Side-chain swaps in a minibinder against ClpS

The target is a Chlorellaceae protein containing the core domain of the adaptor protein ClpS. Its site combines a long loop near the N-terminus with a helix bearing both charged and hydrophobic side chains.

Target sequence: MTGTSSVPSRDLGRQQREWRYARHMQPPNFRVLLHNDTVNRSDYVVRVLVKVVDGLTEDTASGIMQEAHTTGVALVTSCFQELAELYCQRLRGCGLRSSLEPVRPNFSGAGASS

The starting binder has 67 residues: SEEERLAREIVEAYRRDDDDEILRLFKKLRRVAEKKYPGGNLQIRYFRKTERIYLFDLDKNLYRELN

Structure prediction before any mutation:
């Protein structure tokens, strides 16, 4: 049974074959939330947000902190689950109130937990 | 490749629970991927149970393993 071609198909791991169709692998995003905090100083909250969460500026982090203060909760960022969990754990480890929620397609009745 | 090396380093950082290193390495890996595929709508995901890291192209609905 050695009459097969000289190149086994499993050895064709070239660049164009490394990419695969992701129909069932599309990852859900999670929202990282910051809740109102009456214990920590505002400058500390901003500093922690910028340190922990990639891509935040001081201006953006200040807006997030102020929104959490005024409305009770603010969106920090959205990303894949494992990174969102790490962000949330790190924010909580620094003494902030943080939580996660999954991103779901919005449709009638979607305001209930999904 | 550099993205594959970074992916292995990320897995090792997760094994050590070295959160600072994990965050730094994901930032670095994202920059490398954006440079290699400019203008792409890319997402990186780590699956903790299998210790696999994937790069997704969300516009083309494709993925590849980085480790």
């Amino acid at each position: 049974m050695t009459g097969t071609s000289s190149v086994p198909s499993r050895d064709l791991g070239r660049q164009q074959r490394e990419w695969r169709y992701a129909r069932h692998m599309q990852p859900p995003n999670f929202r990282v939330l910051l809740h109102n905090d009456t214990v920590n100083r505002s400058d500390y909250v901003v500093r922690v947000l910028v340190k922990v969460v990639d891509g935040l500026t001081e201006d953006t982090a200040s807006g997030i902190m102020q929104e959490a203060h005024t409305t009770g909760v603010a969106l920090v960022t959205s990303c894949f689950q494992e990174l969102a969990e790490l962000y949330c754990q790190r924010l909580r480890g620094c003494g902030l109130r943080s939580s996660l929620e999954p991103v779901r397609p919005n449709f009638s009745g979607a305001g209930a937990s999904s | 490749s550099e993205e594959e090396r970074l992916a292995r380093e990320i897995v090792e950082a997760y094994r050590r629970d070295d959160d600072d290193e994990i965050l730094r390495l994901f930032k670095k890996l994202r920059r490398v991927a954006e440079k290699k595929y400019p203008g792409g709508n890319l997402q990186i995901r780590y699956f903790r149970k299998t210790e696999r890291i994937y790069l997704f192209d969300l516009d083309k609905n494709l993925y590849r393993e980085l480790n």

All structures and binding outcomes here are computed predictions, not experimental measurements. Each variant is compared with the running best, initially the starting binder, and its swaps carry forward only if it becomes the running best.

The first variant combines D19S, L23Y and R48E. In the binder's second helix, D19 and L23 rest against target L86, with L23 also reaching Y87 and R90, while loop residue R48 grazes target E82. Predicted affinity decreases. The binder can no longer be placed reliably, so the responsible swap is unclear.

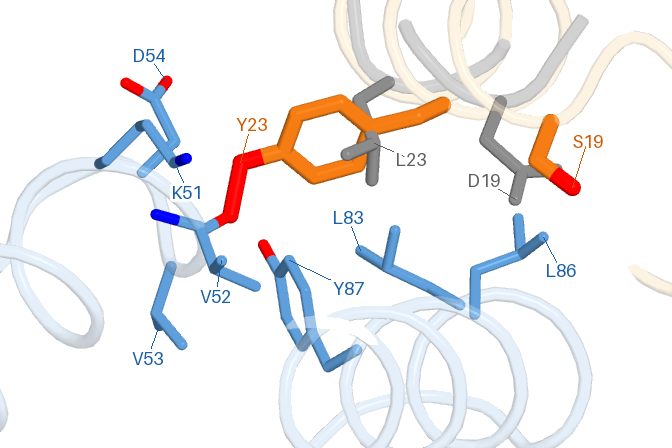
L23Y and D19S near target D54, L83, L86 and Y87, with old side chains gray, new ones orange and target residues blue. These views use one predicted model apiece and draw its polar contacts as dashes; the text counts only contacts that most of the models share.

Next come F26M and F56L. F26, in the second helix, lies against target F80 and L83, and F56, in the second strand, meets target A22. The pair is predicted to impair binding, and no dependable pose emerges. Losing either aromatic ring could remove useful packing surface.

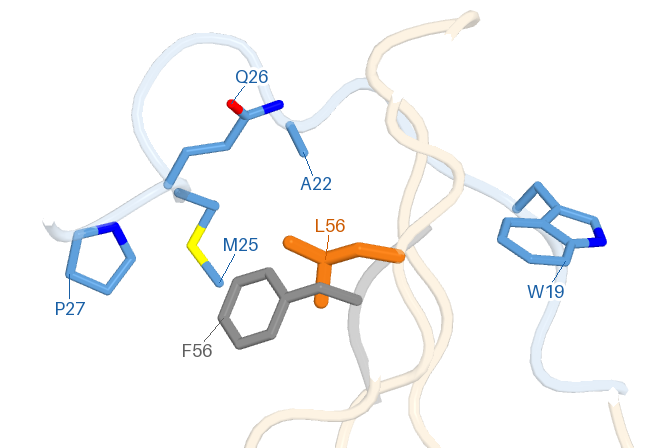
F56L beside target W19, A22, M25, Q26 and P27.

L58M alters a binder loop residue with no stable target contact. Predicted affinity is essentially unchanged. Methionine only brushes target Q26, probably too lightly to matter.

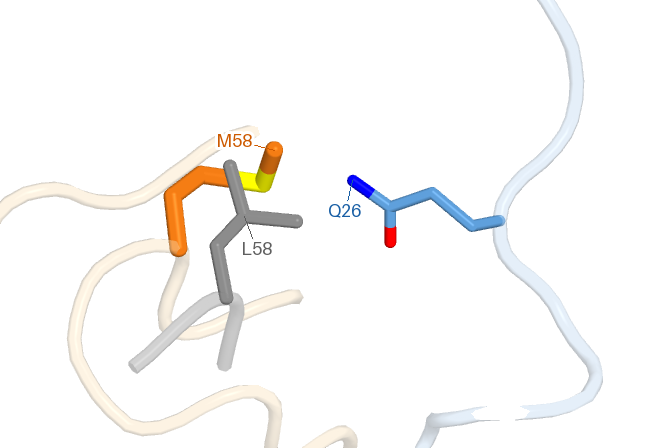
L58M beside target Q26.

D19K, F47G and R64Q change the second helix, first strand and third strand. The old residues touch target L86, M25, and the E18 and W19 pair, respectively. Predicted binding holds steady. K19 adds target Q89, G47 loses contact, and Q64 keeps the same partners. Either the ring at 47 contributes little or the effects cancel.

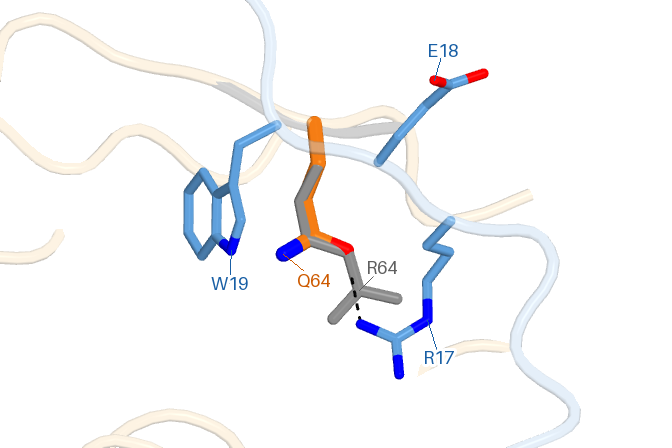
R64Q beside target R17, E18 and W19.

Another variant pairs R45Y with R64K. R45, in the first strand, lies against target P27 and F80, and R64 against target E18 and W19. Predicted affinity increases greatly, making this the running best. Y45 nestles against target P27, P28 and F30, while K64 keeps target W19 and hydrogen-bonds to the backbone of R17. The binder also shifts: its D19 and I22 leave target L86, and its D20 gives up a salt bridge to target R90, while its Y14 gains hydrogen bonds to target Q81 and E85. Aromatic rings stack well on proline, which may explain the gain, but neither swap is tested alone.

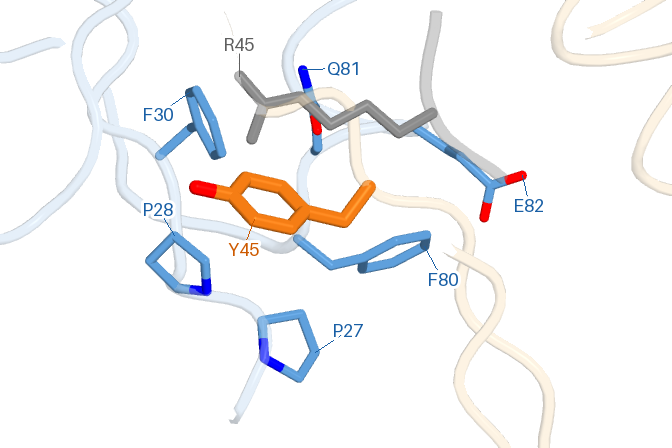
R45Y among target P27, P28, F30 and F80.

Y14K and F26I follow. Y14, in the first helix, bonds to target Q81 and E85, and F26 now rests on target E82. Together they are predicted to impair binding. K14 forms a salt bridge with target E82, but I26 settles on target F80 and L83 as the starting helix contacts return. Slipping toward the earlier pose may be the cost.

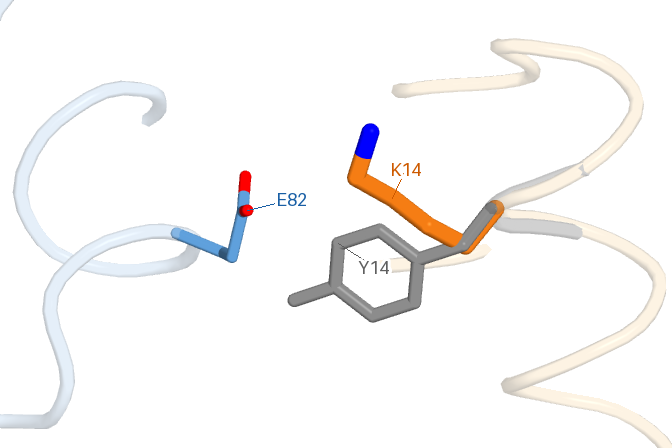
Y14K near target E82, with the old binder overlaid on the new pose.

F56D replaces a ring that now spans target A22, M25, Q26 and P27. Predicted affinity decreases sharply, and the binder's placement becomes uncertain. A short, charged aspartate is probably a poor cover for this largely nonpolar patch, since burying it means stripping away water.

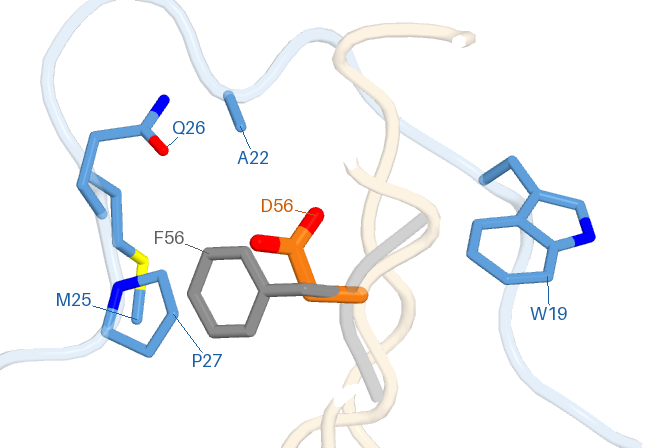
F56D overlaid on the earlier pose, near target A22, M25, Q26 and P27.

F26R changes the helix residue lying against target E82. This swap is predicted to improve binding and joins the running best. R26 forms salt bridges with target E82 and E85 and a hydrogen bond to Q81, although binder Y14 loses its own bond to Q81. A positive side chain likely suits this acidic surface better than a nonpolar ring.

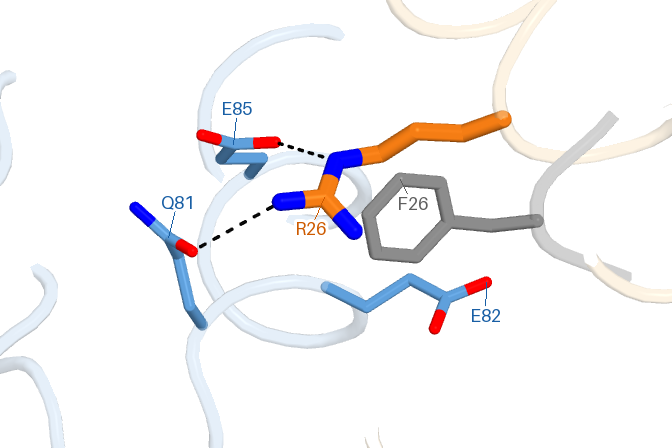
F26R beside target Q81, E82 and E85.

R26M and L62Y replace that arginine and a third-strand leucine touching target W19 and Y21. The result is a large decrease in predicted affinity. M26 scarcely reaches target E82, while Y62 contacts target W19, R20 and Y21. The lost salt bridges are a plausible cause, though tyrosine may contribute.

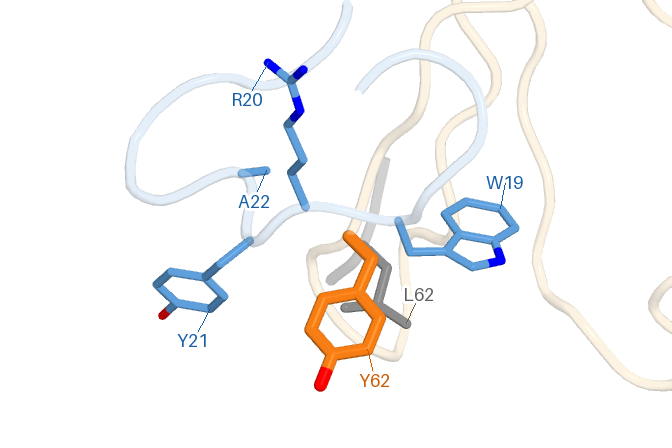
L62Y beside target W19, R20, Y21 and A22.

F56M, L62T and E65D all alter strands. F56 covers target A22, M25 to P27, and F107; L62 touches target W19 and Y21; and E65 forms a salt bridge with target R17. The combination is predicted to impair binding severely. M56 moves to target F80, T62 stays on the target loop, and D65 hardly reaches R17. The starting helix contacts reappear, suggesting that a weaker hold on the loop lets the whole binder slide.

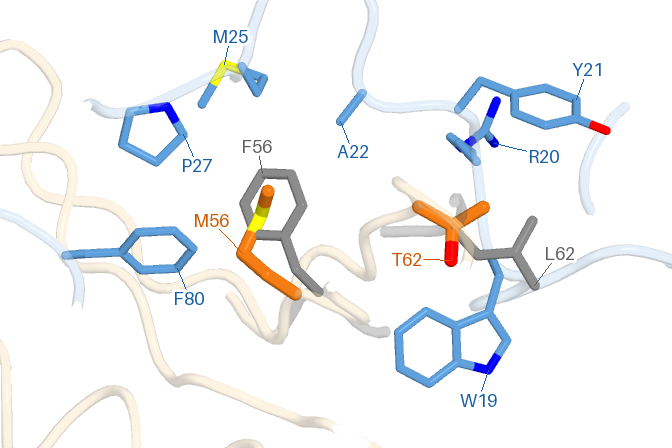
F56M and L62T near target W19, Y21, M25 and F80, with the old binder overlaid on the new pose.

Y14N replaces the tyrosine that leans on and hydrogen-bonds to target E85. Predicted affinity stays about level. N14 makes no lasting contact, and binder R26 loses its salt bridge to target E82, so these interactions seem dispensable here.

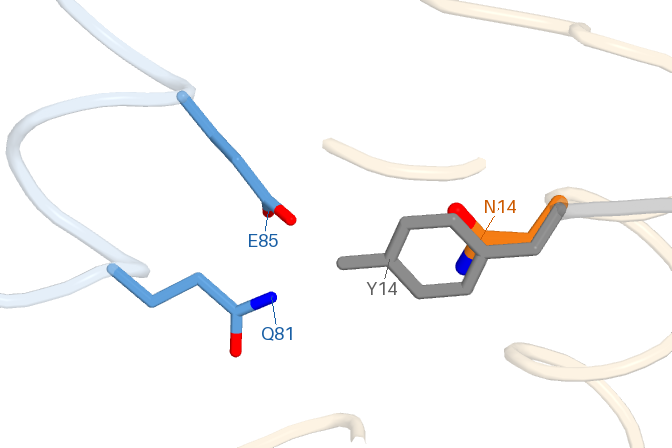
Y14N near target Q81 and E85.

Y14A with L62Y revisits the residues touching target E85 and target W19 and Y21, respectively. Predicted affinity decreases steeply, leaving no trustworthy pose. Because position 14 tolerates asparagine, suspicion falls on the bulkier residue at 62, although L62Y is never tested alone.

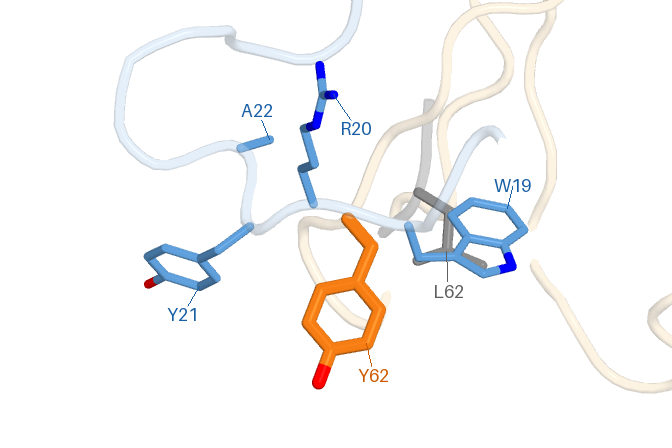
L62Y with target W19, R20, Y21 and A22.

Y45F and Y46R change neighbors in the first strand. Y45 touches target P27, P28, F30, Q81 and F107, and the backbone of Y46 hydrogen-bonds to target Q81. There is little change in predicted binding. F45 keeps all those partners except F107, and R46 keeps the backbone bond. The ring at 45 appears to matter more than its hydroxyl, and a backbone bond can survive a new side chain.

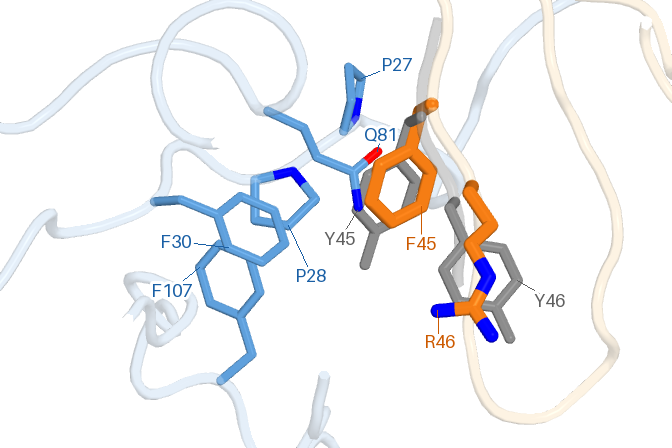
Y45F and Y46R near target P27, P28, F30, Q81 and F107.

I22A and E65D shorten a second-helix residue that grazes target E85 and the glutamate paired with target R17. Predicted affinity decreases. Neither new residue holds a contact, and binder R26 leaves target E82. Aspartate may be too short to pair with R17, though I22A could also unsettle the helix.

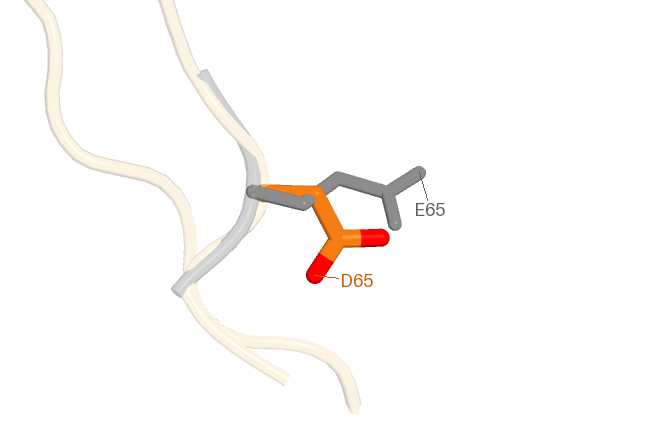
E65D, with the old binder overlaid on the new pose and no target residue near enough to draw.

Q43M changes a first-strand residue lying against target P27 and F80. It is predicted to impair binding. Methionine keeps both partners, so its own contacts do not explain the result. The cost may be indirect, as binder F56 loses target Q26 and binder L58 loses target P27.

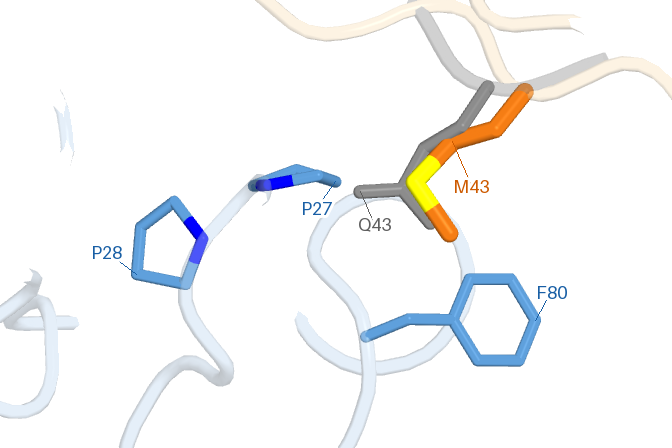
Q43M beside target P27, P28 and F80.

D19L, K36E and F47D come together. In the second helix, D19 forms a salt bridge with target R92 and K36 has no regular partner, while strand residue F47 touches target F107. Predicted affinity increases, and all three swaps enter the running best. L19 fits against target E85, C88, Q89 and R92, and binder D17 takes over the salt bridge. E36 and D47 make no lasting contacts. Leucine's packing is a plausible source of the gain, but added negative charge could also help against this arginine-rich target.

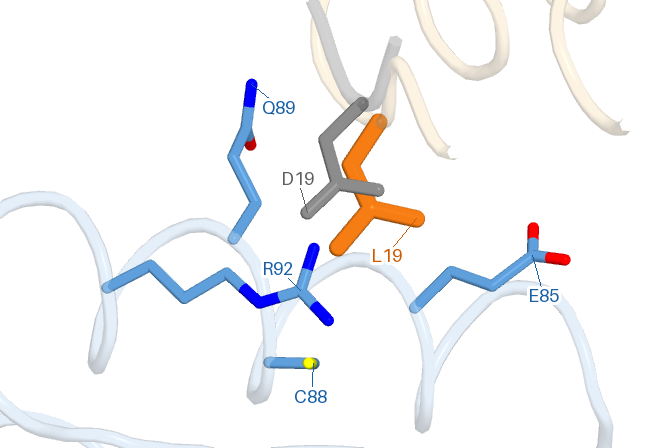
D19L among target E85, C88, Q89 and R92, with the old binder overlaid on the new pose.

The best design overall carries D19L, F26R, K36E, R45Y, F47D and R64K. Its interface is modelled with confidence, and its predicted binding is far better than the starting binder's.

Final sequence: SEEERLAREIVEAYRRDDLDEILRLRKKLRRVAEKEYPGGNLQIYYDRKTERIYLFDLDKNLYKELN

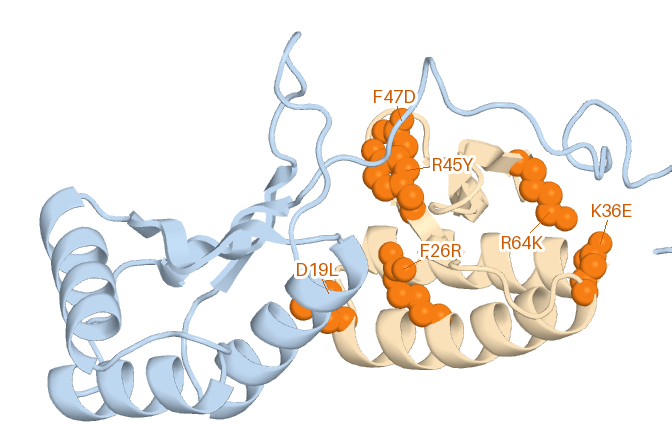
The final complex, with the target pale blue, the binder pale orange and changed side chains as orange spheres.

Along the target's loop, the predictions favor aromatic binder residues: tyrosine or phenylalanine at 45 against target P27, P28 and F30, and phenylalanine at 56 over target A22 and M25 to P27. Binder N61 and Y63, never varied, pair backbone to backbone with that loop, while L62 and K64 rest on target W19. Along the target's helix, they favor arginine at 26 facing target E82 and E85 and, less certainly, leucine at 19, with binder D17 pairing with target R92. Binder positions 14, 46, 47 and 58 tolerate some change. The predictions argue against aspartate at 56 and methionine at 43 and, from combined swaps only, against replacing L62 or shortening E65.